# Redesigning a minibinder against a SufBD protein

The binder covers a largely helical surface, where nonpolar side chains lie among polar and charged ones. The target is a SUF system FeS cluster assembly SufBD core domain-containing protein from the Microgenomates group.

Target: MKQIDISNQLEPVNITLSSESEQIEVVGSFLVAHGEKKEVVVTIVHAVPHTSAKITLRGVVFGGGYLSIRGKILVEKNAFHTDSFLKEEILLCDETAKAEAIPNLEIQSDDVKCSHASSISLVSSQHLHFLQSRGIAKDVALNLLIQGFLHTPQEKTA

Starting binder: MSKEIIREEHIHESEGLKMILRVEKDKDGNVVSAVIELLRIPEKNVIGPRMLIKALIKYYLQKVDKVIVKTKKETFTFYKNGKVEREN

Predicted starting complex, target first:
Amino acid sequence: MKQIDISNQLEPVNITLSSESEQIEVVGSFLVAHGEKKEVVVTIVHAVPHTSAKITLRGVVFGGGYLSIRGKILVEKNAFHTDSFLKEEILLCDETAKAEAIPNLEIQSDDVKCSHASSISLVSSQHLHFLQSRGIAKDVALNLLIQGFLHTPQEKTA
Amino acid sequence: MSKEIIREEHIHESEGLKMILRVEKDKDGNVVSAVIELLRIPEKNVIGPRMLIKALIKYYLQKVDKVIVKTKKETFTFYKNGKVEREN
């Protein structure tokens, strides 16, 4: 399975699976600094039969920041036996951060498995408090939680 | 005796997770072992509990060579180099 890391892409990403039995994993982690706005656009196209994709897009939004993640899976006509999964997860570092996780599934073939999951979660004050009660400074505790949230693609072969 | 180990237990329960963090320290306050015991884990893949467990593993690996995570079925040992061992 080929893994593609799009975390450093500044432009909309378009990936087309055009070889039968092609299997890919797309991963992306996006950090939005205080008061910044970012839009992430990713399109995965299944152009031939018997392809699979697993797309995991994660965002971290600091206070006053805004993130929009728009993930799209397009299964073209006659791309039967597609297996595709889009996951969009966004972590808000405080209640002033905002985000949208907008999946789009366009299925033009009948014999496919295509699904999505999306979530936007606020960092738990109970988790921060538990870490801080261990003597961990708040900013270090927050960074530890962010690291636990983010995906690191180099070790995904097992 | 001349050697003393201070044992601490810290309980966390939220979002379907119930766990005990067990830390042993020497007399100078240095951490000498860390064990995370998962008494109940969410049946759903919930982001919050996963984040907290990973955060604790990362933090204690700065202090000890390995962190042990125990569930009812399995024991996982996490090492500084990223190696993970699993025992049933």
């Amino acid at each position: 399975m080929k893994q593609i890391d799009i975390s450093n892409q500044l432009e909309p990403v378009n990936i087309t699976l055009s070889s039968e039995s092609e299997q890919i994993e797309v991963v992306g982690s996006f950090l939005v600094a205080h008061g910044e706005k970012k839009e992430v656009v990713v399109t995965i196209v299944h152009a031939v039969p018997h392809t699979s994709a697993k797309i995991t897009l994660r965002g971290v939004v600091f206070g006053g920041g805004y993130l929009s993640i728009r993930g799209k899976i397009l299964v073209e006509k006659n791309a039967f036996h597609t297996d595709s999964f889009l996951k969009e997860e966004i972590l808000l570092c405080d209640e002033t951060a905002k985000a949208e996780a907008i999946p789009n599934l366009e299925i033009q073939s009948d014999d496919v498995k295509c699904s999505h999951a999306s979530s936007i979660s606020l960092v738990s004050s109970q988790h921060l408090h538990f870490l801080q009660s261990r003597g961990i400074a708040k900013d270090v505790a927050l960074n530890l939680l962010i690291q636990g949230f983010l995906h690191t693609p180099q070790e995904k072969t097992a | 005796m001349s050697k003393e180990i201070i044992r601490e237990e810290h309980i966390h329960e939220s979002e379907g997770l119930k766990m005990i963090l067990r830390v042993e320290k020497d007399k100078d306050g240095n951490v000498v072992s860390a064990v995370i015991e998962l008494l109940r884990i969410p049946e759903k893949n919930v982001i919050g509990p996963r984040m907290l467990i990973k955060a604790l593993i990362k933090y204690y690996l700065q202090k000890v060579d390995k962190v042990i995570v125990k569930t009812k079925k399995e024991t996982f040992t996490f090492y500084k180099n990223g190696k993970v061992e699993r025992e049933n």

All structures and outcomes here are computed predictions, untested by experiment. Each mutant is compared with the baseline, the best design so far. Residues cited with numbers up to 88 are the binder's; higher numbers are the target's.

## L21Y and L56F

Problem: Strand residue Leu21 touches target Phe130 and Arg134, while helical Leu56 touches Phe130 and Leu131. What happens when both become aromatic?

Solution: Predicted affinity falls sharply, and no reliable binding arrangement emerges. The rings may crowd Phe130, though either change could be responsible.

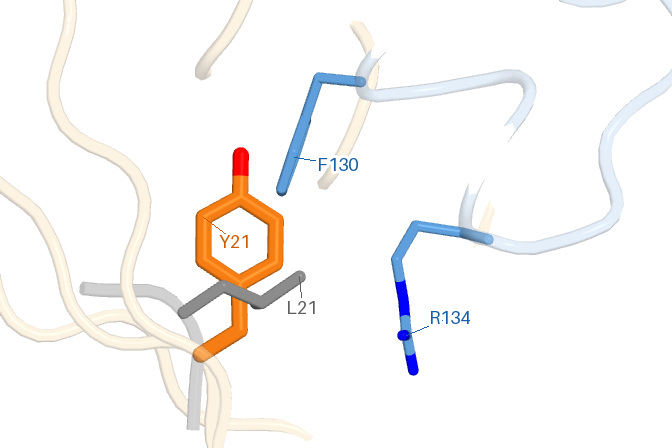
L21Y beside target Phe130 and Arg134, with the old side chain gray, the new one orange and target residues blue. Only one of the repeated predictions is pictured each time, with dashes for its possible hydrogen bonds; the text follows the consensus of the predictions, so the two can differ.

## M19L

Problem: Strand residue Met19 rests against target Phe130. How does leucine compare?

Solution: It comes out ahead in the prediction and enters the baseline. Leu19 keeps the contact; its less flexible side chain may cost less to immobilize.

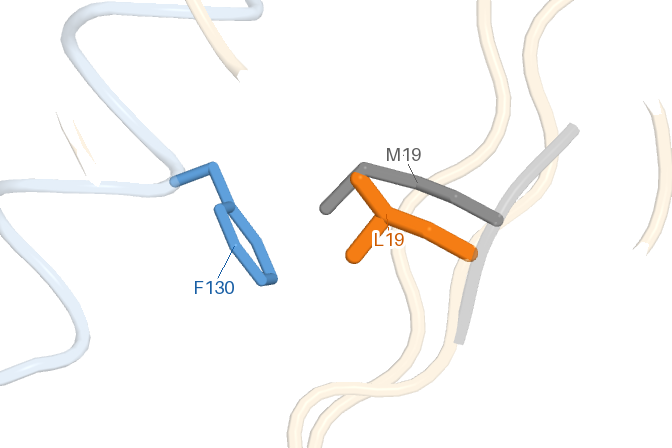
M19L beside target Phe130.

## G48T and K54R

Problem: In the helix, Gly48 grazes target His127 and Lys54 meets Gly148. What do threonine and arginine do?

Solution: Predicted affinity rises, and both changes are kept. Thr48 makes a backbone hydrogen bond with His127, while Arg54 hydrogen-bonds to Gly148's backbone and reaches His151. Either could help anchor the helix.

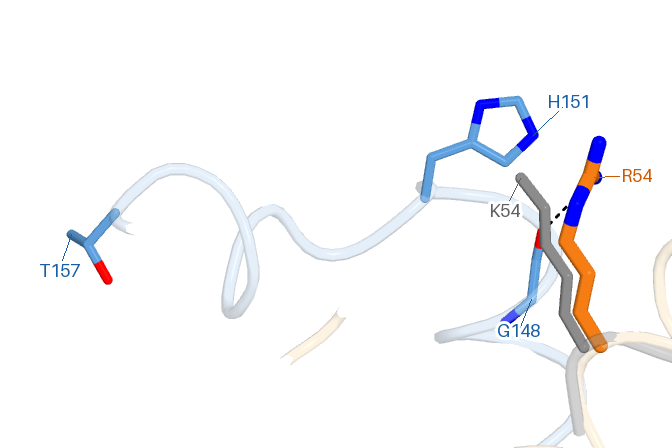
K54R with target Gly148, His151 and Thr157.

## H12R and L21H

Problem: Strand residue His12 contacts target Gln126 and Phe130; Leu21 contacts Phe130 and Arg134. Do arginine and histidine suit these sites?

Solution: The calculation strongly disfavors the pair and finds no dependable complex. Added polarity around Phe130 is a plausible cause.

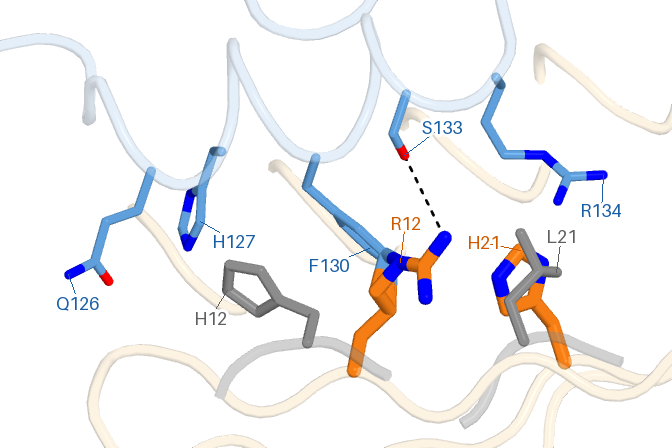
H12R and L21H near target Gln126, Phe130 and Arg134.

## E15H and L52Y

Problem: Loop residue Glu15 hydrogen-bonds to target Ser124, and helical Leu52 nestles among His127, Phe130, Leu131 and Leu145. How do histidine and tyrosine fare?

Solution: The mutant comes out behind in the prediction. His15 loses the bond and Tyr52 retains only His127, suggesting a poorer fit at either or both sites.

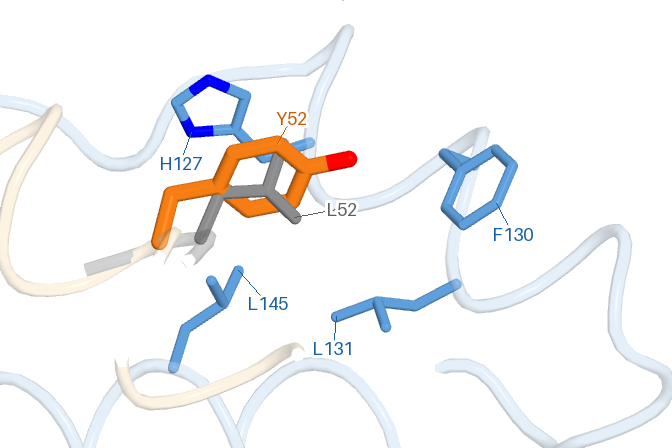
L52Y with target His127, Phe130, Leu131 and Leu145.

## H12P and L56V

Problem: His12 lies against target Gln126 and Phe130, Leu56 against Phe130 and Leu131. What follows from proline and valine?

Solution: Predicted affinity falls. Pro12 keeps only Phe130, and Val56 scarcely reaches its partners. Proline may distort the strand, and valine may leave a gap.

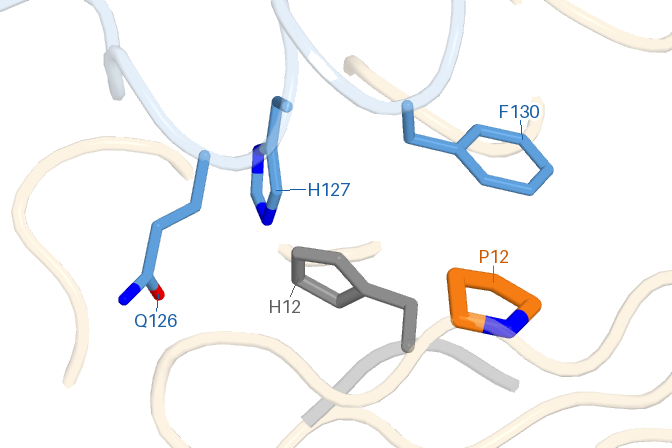
H12P near target Gln126, His127 and Phe130.

## A55E

Problem: Helical Ala55 faces target Leu144 and Leu145. What does glutamate do here?

Solution: It comes out far behind in the prediction, with no trustworthy placement of the binder. A larger, charged group probably fits poorly against these leucines.

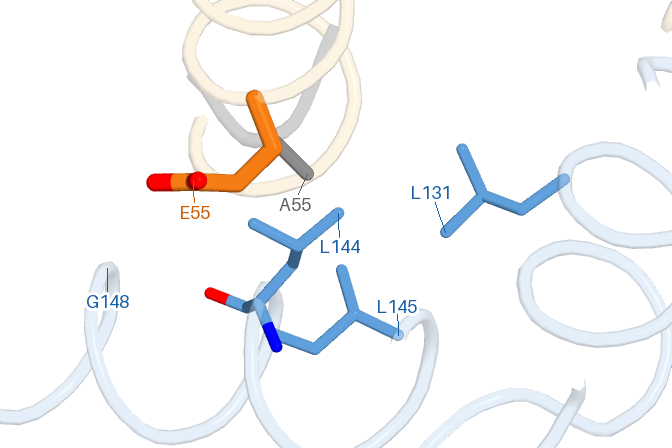
A55E among target Leu131, Leu144, Leu145 and Gly148.

## I11D and G82W

Problem: Ile11, in the first strand, grazes target Phe130; Gly82, in the sixth, has no consistent partner. Do aspartate and tryptophan matter?

Solution: The calculation favors this mutant, which becomes the baseline. Asp11 remains peripheral. Trp82 rests on Pro153, hydrogen-bonds to His151's backbone and pairs backbone-to-backbone with Gln154. Binder Phe78, Tyr79 and Lys83 also engage this target loop. The wider interface likely helps, although neither change is tested alone.

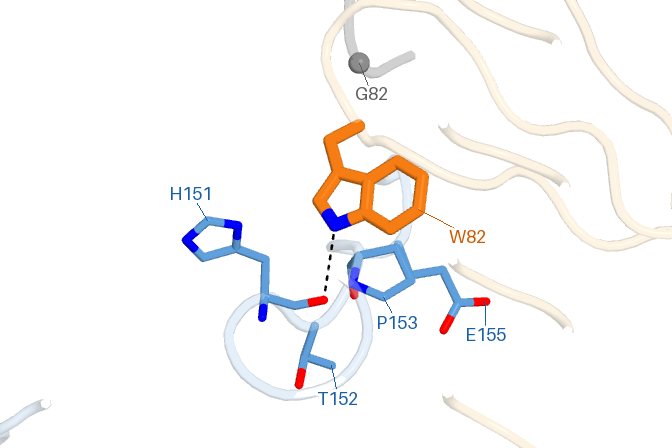
G82W with target His151, Thr152, Pro153 and Glu155.

## H10W and R54H

Problem: Strand residue His10 touches target Phe130 and hydrogen-bonds to Arg134; Arg54 bonds to Gly148's backbone and touches Pro153. How do tryptophan and histidine compare?

Solution: Predicted affinity falls. Trp10 keeps both partners and His54 meets Gln147 and Gly148, but both hydrogen bonds disappear, which may explain the decline.

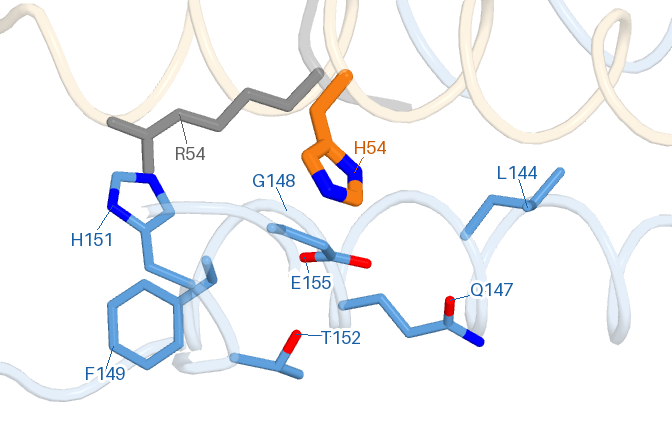
R54H near target Gln147, Gly148 and His151.

## E15S and M51L

Problem: Glu15 bonds to target Ser124, and helical Met51 spans Leu91, Leu145 and Phe149. What do serine and leucine bring?

Solution: The pair is heavily disfavored by the calculation. Ser15 bonds to His127 instead, Leu51 misses Leu145, and binder Leu19 loses Phe130. The interface may loosen beyond the changed sites.

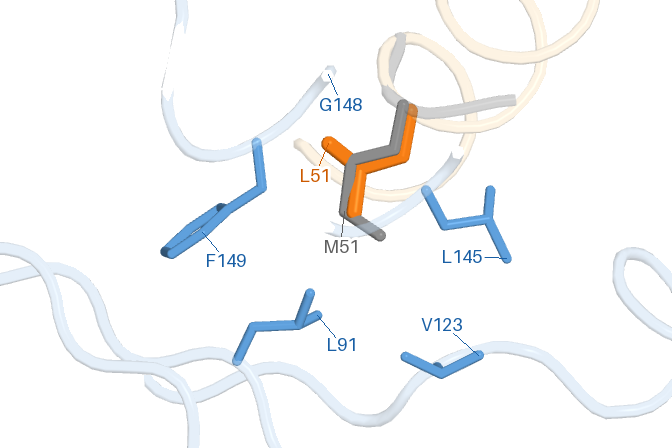
M51L with target Leu91, Leu145 and Phe149.

## I47F and M51L

Problem: Helical Ile47 touches target Phe149, as does Met51, which also meets Leu91 and Leu145. What if they become phenylalanine and leucine?

Solution: This mutant comes out behind in the prediction. Phe47 adds Ser121, but positions 51 and 52 lose Leu145. Methionine's reach may matter, though M51L is not isolated.

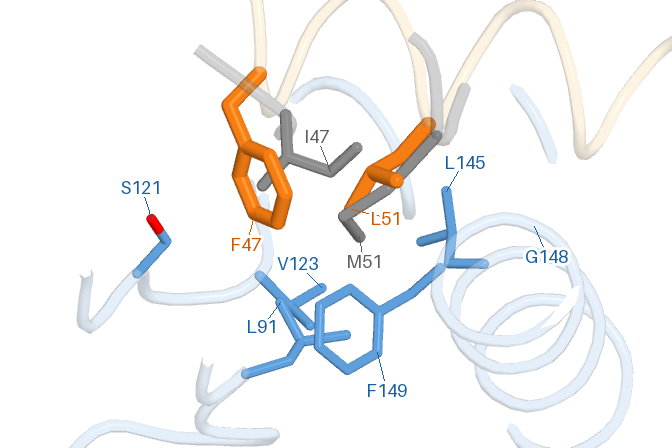
I47F and M51L near target Leu91, Ser121, Leu145 and Phe149.

## L56K

Problem: Leu56 sits against target Phe130 and Leu131. How does lysine fare?

Solution: Predicted affinity falls steeply, leaving no credible bound arrangement. Burying a charge against nonpolar residues is the likely penalty.

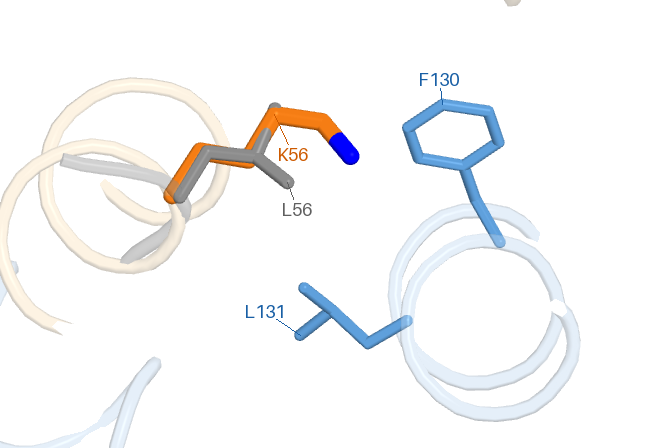
L56K overlaid on the baseline's pose, beside target Phe130 and Leu131.

## R54A

Problem: Arg54 bonds to the backbone of target Gly148 and contacts Pro153. What is alanine's effect?

Solution: The mutant lands far behind in the prediction. Ala54 only brushes Gly148, and binder Phe78, Tyr79 and Trp82 each lose a loop interaction. Arginine's long, hydrogen-bonding side chain may hold that target loop in place.

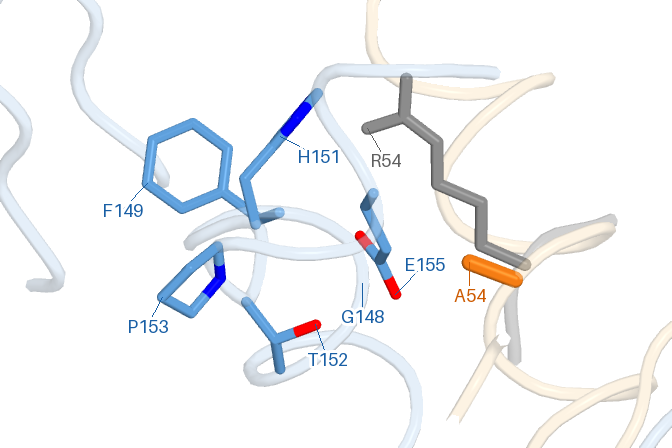
R54A near target Gly148, His151 and Pro153.

## H10A

Problem: His10 contacts target Phe130 and hydrogen-bonds to Arg134. What is alanine's effect here?

Solution: Predicted affinity is about level, so the baseline stays. Ala10 touches both partners without the bond. That bond may be dispensable, or new contacts from binder Lys58 to Leu144 and Gln147 may compensate.

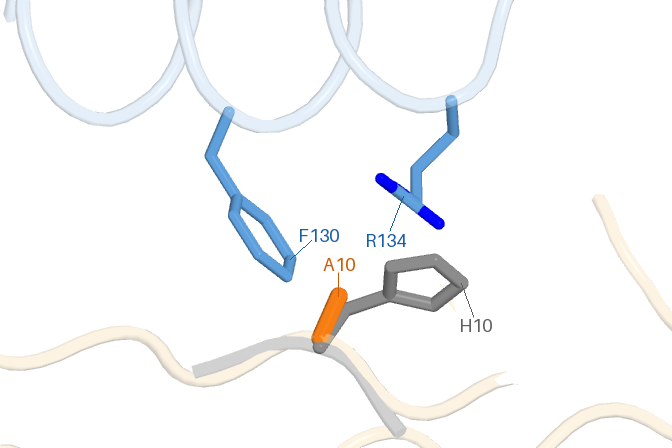
H10A beside target Phe130 and Arg134.

## L21K

Problem: Leu21 lies against target Phe130 and Arg134. Does lysine suit this position?

Solution: The calculation strongly disfavors it. Lys21 loses that packing and places positive charge near Arg134, probably adding repulsion.

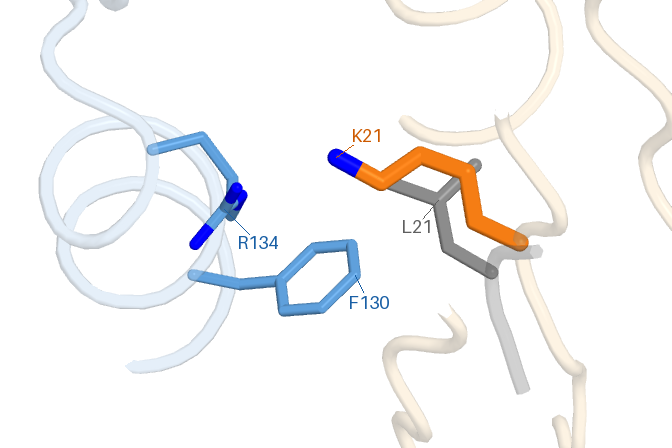
L21K beside target Phe130 and Arg134.

## E15M and V84T

Problem: Glu15 bonds to target Ser124, while strand residue Val84 pairs backbone-to-backbone with Gln154 and Lys156. What happens with methionine and threonine?

Solution: Predicted affinity falls markedly. Met15 merely skims His127, and Thr84 hardly meets its loop partners. Lost hydrogen bonds at either site could contribute; the contacts do not explain why threonine's backbone stops pairing.

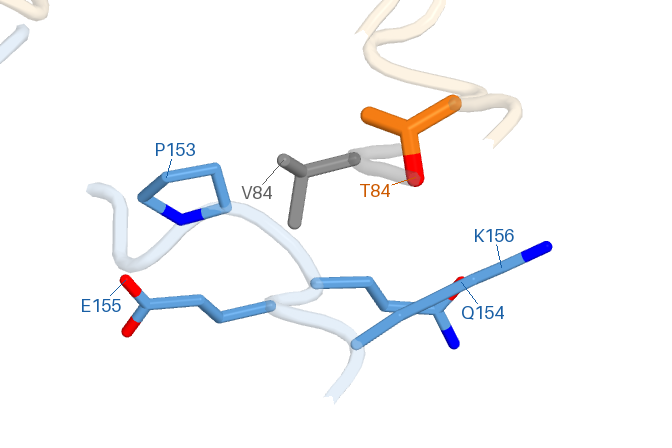
V84T with target Pro153, Gln154, Glu155 and Lys156.

## T48S and Q62V

Problem: In the baseline's helix, Thr48 now only grazes target Ser121, Leu122 and His127, and Gln62 brushes Leu144. How do serine and valine compare?

Solution: They come out behind in the prediction. Ser48 hydrogen-bonds to His127, while Val62 has no lasting partner. Binder Ile47 loses Phe149, and Arg54 and Phe78 lose Pro153, so the cost may be indirect.

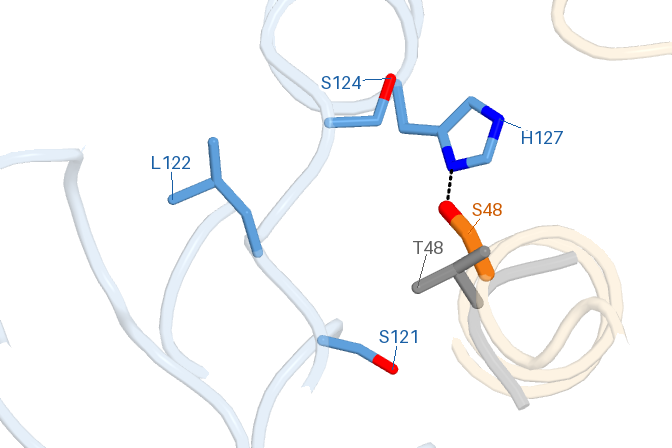
T48S near target Ser121, Leu122, Ser124 and His127.

## What this target wants

The overall best design carries I11D, M19L, G48T, K54R and G82W, and comes out far ahead of the start in the prediction.

Final binder: MSKEIIREEHDHESEGLKLILRVEKDKDGNVVSAVIELLRIPEKNVITPRMLIRALIKYYLQKVDKVIVKTKKETFTFYKNWKVEREN

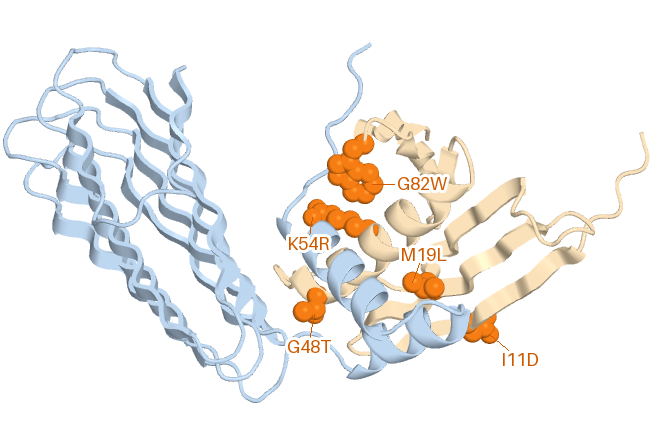
The final complex, with the target pale blue, the binder pale orange and side chains that differ from the start as orange spheres.

The predictions favor a closely fitted nonpolar core. Binder leucines at 19, 21, 52 and 56 surround target Phe130, small Ala55 faces Leu144 and Leu145, and flexible Met51 reaches Leu91, Leu145 and Phe149. The evidence for positions 51 and 52 comes only from paired changes.

Around that core, they favor a long hydrogen-bond donor, arginine, at 54, and a strand bearing Trp82 and Val84 along the target loop from His151 to Lys156. Glu15 seems worth keeping, since every mutant replacing it is disfavored, though always alongside another change. Position 10 tolerates alanine.

The calculations disfavor charge at 21, 55 or 56 and shortening Arg54. Paired changes also caution against replacing core leucines with aromatic rings or putting proline at strand position 12.